Researcher: The target is a DUF493 domain-containing protein from Verrucomicrobiota, possibly a single domain of it: MRELNQDELDQLFPAECHFKVICKDREGMEKDLNQSLEDIGLTGIVFQPRGRSAKGTYITFDLSMVVESHERMRAMDEAIRAVEGVRMLL

The starting binder is a nanobody: EVQLVESGGGLVQAGGSLRLSCAASGFTVGSYNMGWYRQAPGKQRVVVASIYSSGGTNYPDSVKGRFTISRDNAKNTVYLQMNSLKPEDTAVYYCAKIVSGFRFTVHWGQGTQVTVSS

Predicted complex (target, then binder):
Amino acid sequence: MRELNQDELDQLFPAECHFKVICKDREGMEKDLNQSLEDIGLTGIVFQPRGRSAKGTYITFDLSMVVESHERMRAMDEAIRAVEGVRMLL
Amino acid sequence: EVQLVESGGGLVQAGGSLRLSCAASGFTVGSYNMGWYRQAPGKQRVVVASIYSSGGTNYPDSVKGRFTISRDNAKNTVYLQMNSLKPEDTAVYYCAKIVSGFRFTVHWGQGTQVTVSS
């Protein structure tokens, strides 16, 4: 298993992607995640809650969608990562 | 261990057809995005067909309508049907398992040579 170089990544898109967002389990978390994507022009996105950490501190959301370009994926990564409480993007 | 074994390559006349097979082990092909890539001498490896875990497919314009990707989950095998072959389709064809998220990773097969004579 290895990371793809830039040229290899660009050639994979459009691609169906399956994302996991690990974040603090706080009030308004899902709303803030949705707002971050709306701010970059992605509406109607549904984050599916999947489970909480053993201590109840973190929640995982799943998101699956076709992403049109590597540049769009980078914009999504940046937008979601900037939301307060986001811990890890997979 | 993830393994991908391509077969079905060979020499074919222009206008002919060929079906490539990719036998997978160590994972379930239906659970991942799978693809076929090709690499001609002196060129970079490029995608020619993708099949998503959802069942959706994608093709570049250069092969759209001529190439069809499919999978058989019972045999854990992915196929590429290539019709109306042209000399410019000559390349080594690779099967790929694609793990798609915020970071992408790809497992490649060994490749199978396809040569289209004019």

Numbering runs sequentially along each chain, without an antibody scheme. How does the binder sit?

Modeller: Every structure and binding effect here is computed, with nothing measured. In the binder's CDR3 loop, Phe102 lies against target Phe19, Met76, Asp77, Ile80, Leu89 and Leu90, while Phe104 meets a mostly hydrophobic patch around target Leu12 and Phe13. Binder Ser100 pairs backbones with target His18, on a strand, and binder residues 103 and 105 to 107 reach the target's N-terminus. Asn33 in CDR1 and Tyr52, Ser53 and Ser54 in CDR2 gather around target Glu16. Framework Tyr37 and Val46 touch target Leu12 and Gln11, respectively.

Researcher: Each step is compared with the parent sequence, the best design so far. R103K changes a CDR3 arginine that forms a salt bridge with target Glu3. If built, would this variant bind better than the parent?

Modeller: Probably not; they are predicted to be about even, so arginine stays. Lysine finds no lasting contact. Binder Val106 picks up target Leu12, and binder Val46 leaves target Gln11. The salt bridge seems to contribute little.

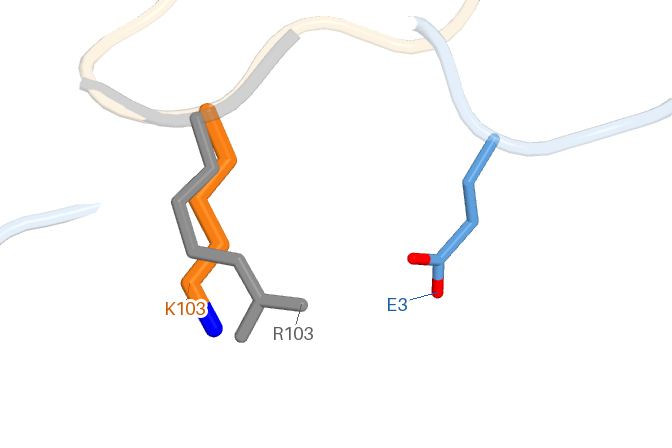
R103K beside target Glu3, with the old side chain gray, the new one orange and target residues blue. Here and below, any dashes link polar atoms that lie close in one sampled model; a bond that most other predictions lack is treated as absent in the text.

Researcher: In CDR2, Tyr52 hydrogen-bonds to the backbone of target Pro14 and rests on Ala15 and Glu16. Can Y52T out-bind the parent sequence?

Modeller: No, it falls short in the prediction and is set aside. No reliable bound arrangement emerges. Threonine keeps a hydroxyl, but is probably too short to reach that backbone or cover the same surface.

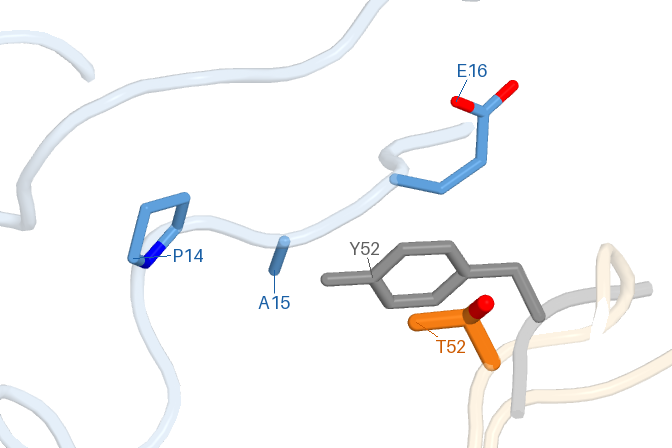
Y52T with target Pro14, Ala15 and Glu16.

Researcher: F102W enlarges the CDR3 ring touching target Phe19, Met76, Asp77, Ile80, Leu89 and Leu90. True or false: the binder no longer binds as well as the parent sequence.

Modeller: False; it is predicted to bind better, and F102W is carried forward. Tryptophan keeps those neighbours and adds a hydrogen bond to the backbone of target Lys20, although binder Ser100 loses its bond to the target's Glu16 backbone. The indole plausibly fills this hydrophobic site more fully while offering an NH that phenylalanine lacks.

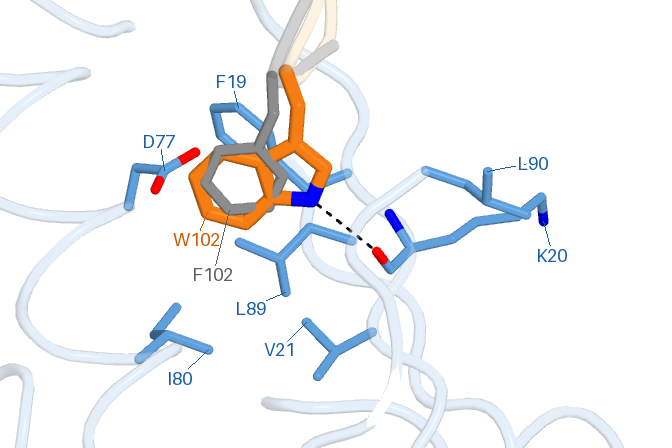
F102W among target Phe19, Lys20, Asp77, Ile80, Leu89 and Leu90.

Researcher: W102L puts leucine in place of that tryptophan, with its hydrophobic contacts and its bond to target Lys20. What's the verdict?

Modeller: Unfavourable, with much weaker predicted binding, so tryptophan stays. The variant cannot be placed on the target with confidence. Hydrophobicity alone seems insufficient here; the site probably needs a broad, flat ring.

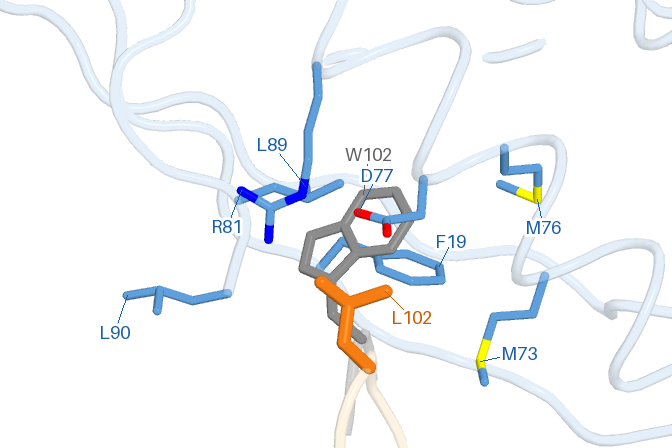
W102L among target Phe19, Met76, Asp77, Leu89 and Leu90.

Researcher: In the parent sequence, Asn58 of CDR2 leans on target Pro14. Would you keep N58D or drop it?

Modeller: Drop it; modelled binding suffers. Aspartate holds no consistent contact with the target. Its shape is close to asparagine's, so the likely cause is its charge, which prefers water to a proline ring.

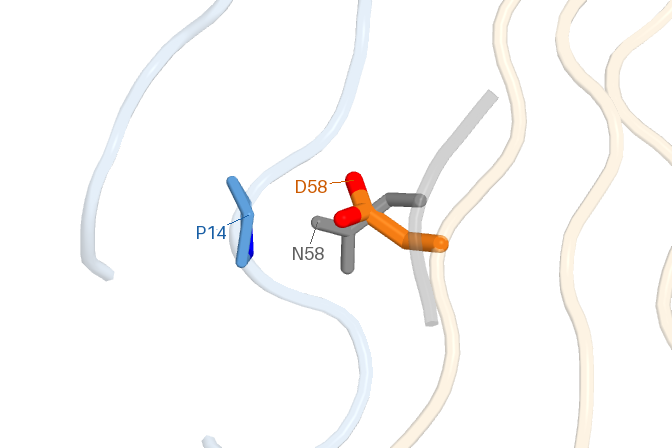
N58D beside target Pro14.

Researcher: Y52D replaces the CDR2 tyrosine lying along target Pro14, Ala15 and Glu16. Does it reduce affinity?

Modeller: Yes, expected affinity drops sharply, and the parent is unchanged. There is no dependable structure to inspect, but aspartate removes the ring and would bring a negative charge near target Glu16. Either could hurt.

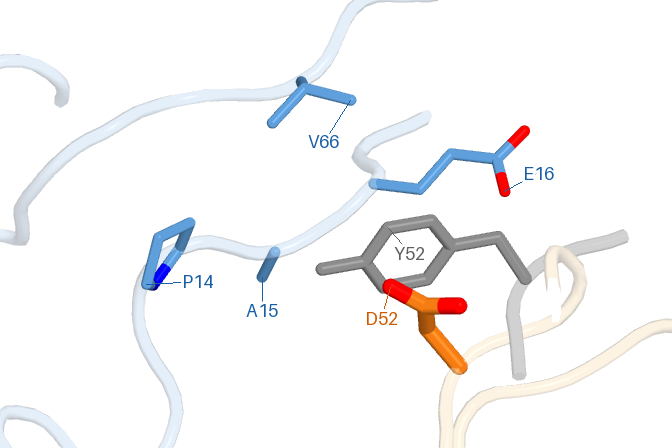
Y52D with target Pro14, Ala15, Glu16 and Val66.

Researcher: His107, at the end of CDR3, touches target Met1. Assuming H107F were built, would it beat the parent sequence?

Modeller: Probably not; computed binding is about level, and histidine remains. Phenylalanine also touches target Met1, and binder Ser100 regains its bond to the target's Glu16 backbone. Either ring seems adequate against this probably mobile chain end.

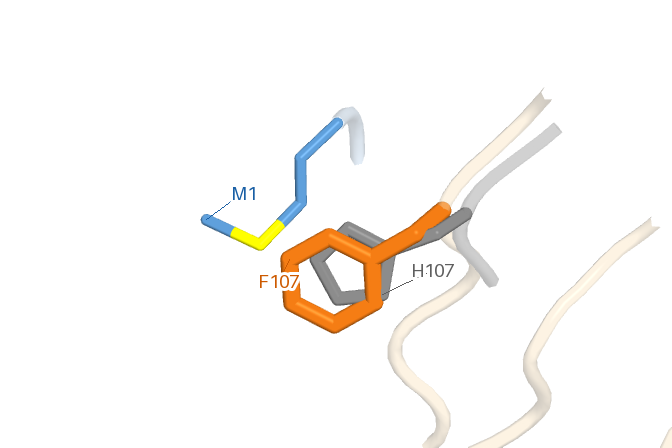
H107F beside target Met1.

Researcher: F104Y adds a hydroxyl to the CDR3 ring nestled among target Leu9, Leu12, Phe13, Ala15, Cys17 and Met73. Can it out-bind the parent?

Modeller: No, it is predicted to bind more weakly, so phenylalanine stays. Tyrosine loses target Ala15 and Cys17 while keeping the others, and binder Ile98 replaces binder Tyr37 against target Leu12. A hydroxyl is costly to bury in nonpolar surroundings and may nudge the ring off the strand.

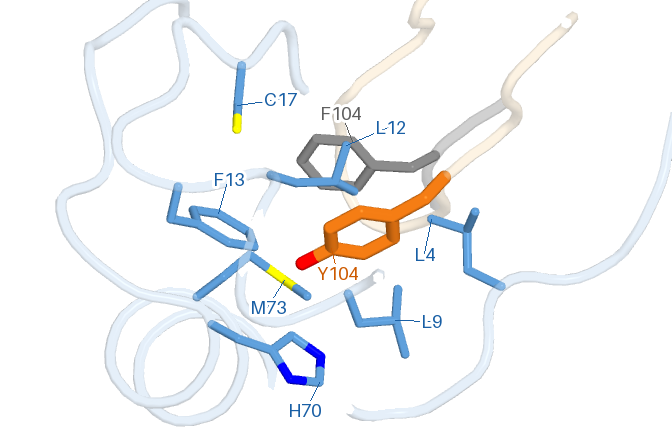
F104Y among target Leu9, Leu12, Phe13, Cys17 and Met73.

Researcher: Y52M puts a flexible chain where the CDR2 tyrosine bonds to target Pro14 and covers Ala15 and Glu16. True or false: it no longer binds as well as the parent sequence.

Modeller: True, it binds less well as modelled, and is not kept. Methionine touches target Ala15, Glu16 and Val66, but the Pro14 bond is gone. Binder Ser54 also loses a hydrogen bond to target Glu16, and binder Tyr37 leaves target Leu12. In exchange, binder Val47 touches and hydrogen-bonds to target Gln11, and binder Ile98 meets Leu12. Those gains apparently cannot replace the ring and the lost bonds.

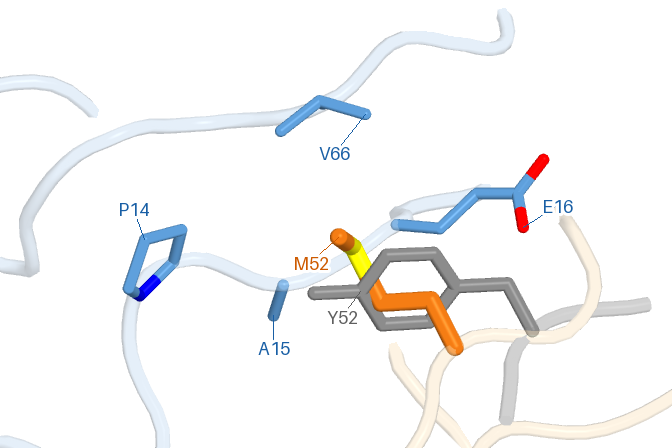
Y52M with target Pro14, Ala15, Glu16 and Val66.

Researcher: W102Q substitutes an amide for the CDR3 indole that sits by target Phe19 and Ile80 and bonds to Lys20. What's the verdict?

Modeller: Strongly unfavourable for predicted binding; tryptophan remains. No trustworthy complex emerges. Glutamine can donate a hydrogen bond too, which suggests that a donor is of little use here without the aromatic surface.

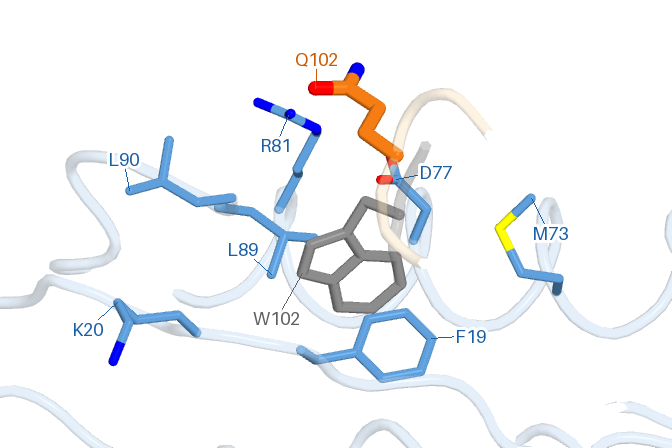
W102Q among target Phe19, Lys20, Asp77, Leu89 and Leu90.

Researcher: Y52V places a small, branched hydrophobe where the CDR2 tyrosine spans target Pro14 to Glu16. Keep it or drop it?

Modeller: Drop it; computed binding suffers badly, and its placement on the target is uncertain. With threonine, aspartate and methionine also falling short, tyrosine's combination of reach, ring and hydroxyl seems to matter, though these substitutions don't separate those features.

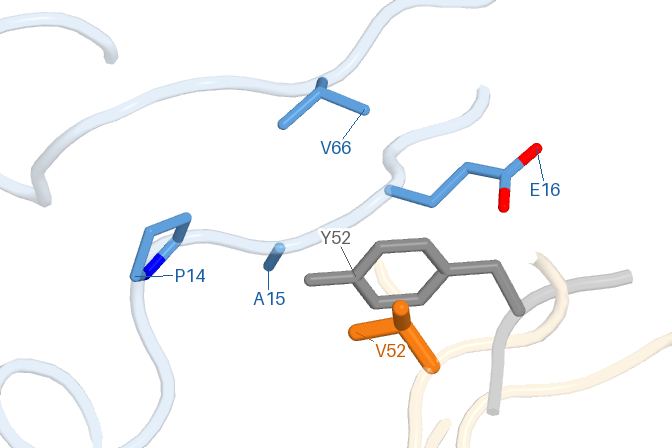
Y52V with target Pro14, Ala15, Glu16 and Val66.

Researcher: Thr105 in CDR3 rests against target Met1. Does T105R reduce affinity?

Modeller: No, predicted affinity is about the same, and the parent keeps threonine. Arginine gives up the Met1 contact without settling on another partner. It may simply point into solvent, with little lost.

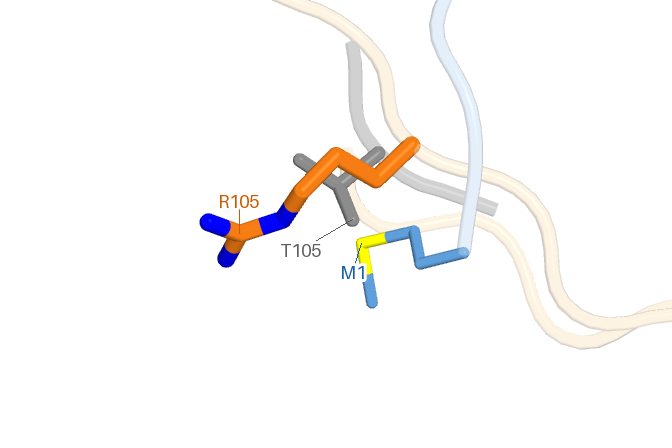
T105R beside target Met1.

Researcher: N58M changes the CDR2 asparagine next to target Pro14. Were it built, would it bind better than the parent sequence?

Modeller: Probably not; the prediction is roughly a tie, so asparagine stays. Methionine preserves the Pro14 contact, while binder Thr105 loses target Met1. Taken with N58D, this suggests that the position tolerates neutral side chains able to lie against the proline.

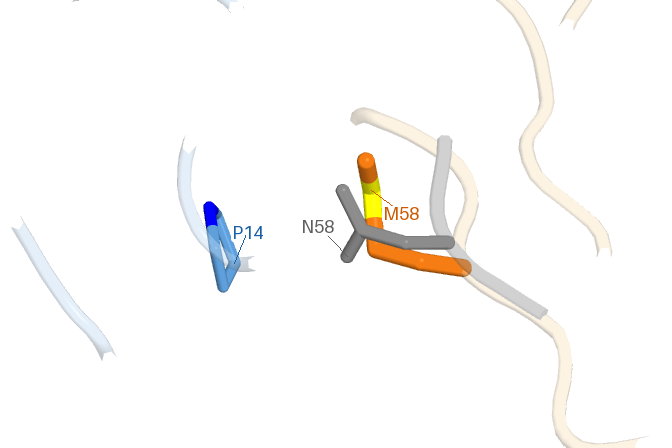
N58M beside target Pro14.

Researcher: Val106 in CDR3 contacts target Leu4 and Leu12. Can V106W out-bind the parent sequence?

Modeller: No, it is expected to fall short, and valine stays. Tryptophan keeps both leucines and reaches target Leu9, but binder Phe104 loses target Ala15. The added bulk may disturb that neighbouring ring, costing more than the new contact provides.

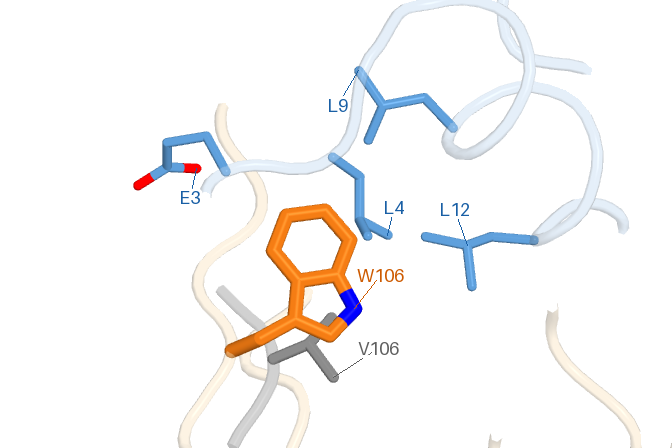
V106W with target Glu3, Leu4, Leu9 and Leu12.

Researcher: Ser100 in CDR3 touches target Cys17 and pairs backbones with His18. True or false: with S100Y, the binder no longer binds as well as the parent.

Modeller: True; predicted binding is far weaker, so it is discarded. No convincing binding mode appears. Backbone pairing holds this position close to the target strand, probably leaving no room for a ring.

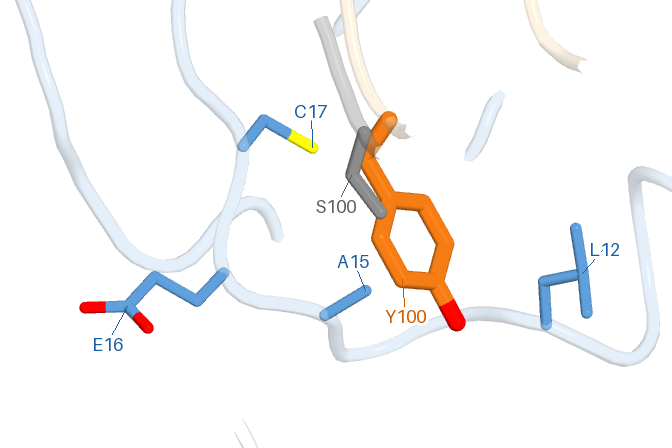
S100Y with target Leu12, Ala15, Glu16 and Cys17.

Researcher: Ser53 in CDR2 hydrogen-bonds to target Glu16 and His18. What's the verdict on S53Q?

Modeller: Favourable: modelled binding improves, and S53Q joins F102W in the parent sequence. Glutamine bonds to target Glu16 through its own backbone, and both bonds to and lies against His18. Binder Val47 gains target Gln11 and Leu12, and binder Ile98 gains Leu12 as binder Tyr37 loses it. The longer side chain probably helps by adding surface against the histidine while remaining a polar partner.

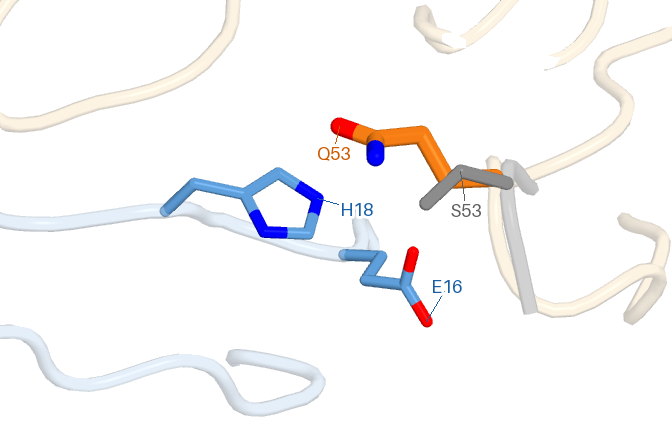
S53Q with target Glu16 and His18.

Researcher: In this parent, binder Ser100 bonds to the backbone of target Glu16 and pairs backbones with His18. S100A removes its hydroxyl. Would you keep it or drop it?

Modeller: Keep it; predicted binding improves. Alanine retains the His18 pairing but loses the Glu16 bond, and binder Val46 leaves target Gln11. These contacts don't explain the gain. Perhaps a methyl is cheaper to bury than a hydroxyl in a space too tight for tyrosine.

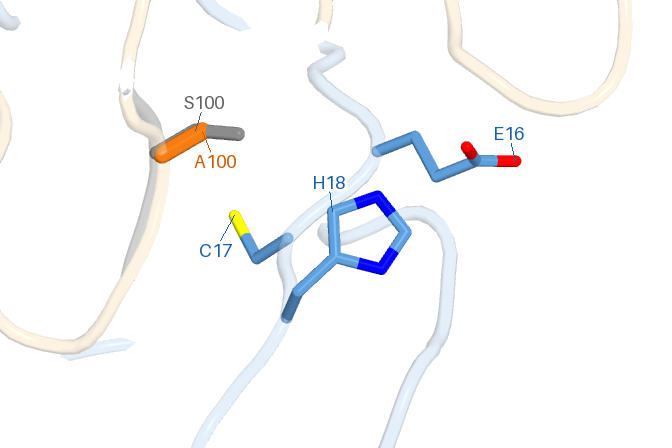
S100A with target Glu16, Cys17 and His18.

Researcher: Which design comes out best overall?

Modeller: The one carrying S53Q, S100A and F102W, which has a confidently modelled interface and is predicted to bind far better than the start: EVQLVESGGGLVQAGGSLRLSCAASGFTVGSYNMGWYRQAPGKQRVVVASIYQSGGTNYPDSVKGRFTISRDNAKNTVYLQMNSLKPEDTAVYYCAKIVAGWRFTVHWGQGTQVTVSS

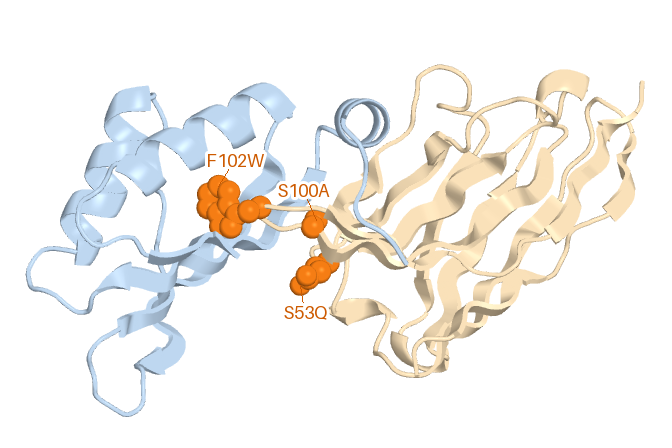
The whole final complex, with the target pale blue, the binder pale orange and the side chains of S53Q, S100A and F102W as orange spheres.

Researcher: What does this target want from a binder?

Modeller: The predictions favour aromatic anchors in CDR3. Tryptophan suits binder position 102, covering the site around target Phe19, Met76 and Ile80 and, in the best design, bonding to the backbones of Lys20 and Leu90. Phenylalanine suits position 104, against target Leu9, Leu12 and Phe13. Along the target strand, they favour tyrosine at binder position 52, glutamine at 53 against target His18, and a small residue at 100, preferably alanine, where the backbones pair.

They disfavour losing the ring at binder position 52 or 102, adding a hydroxyl at 104, placing a negative charge at 58, or putting bulky rings at 100 or 106. The substitutions at 103, 105 and 107, facing the target's N-terminus, leave predicted binding about where it is.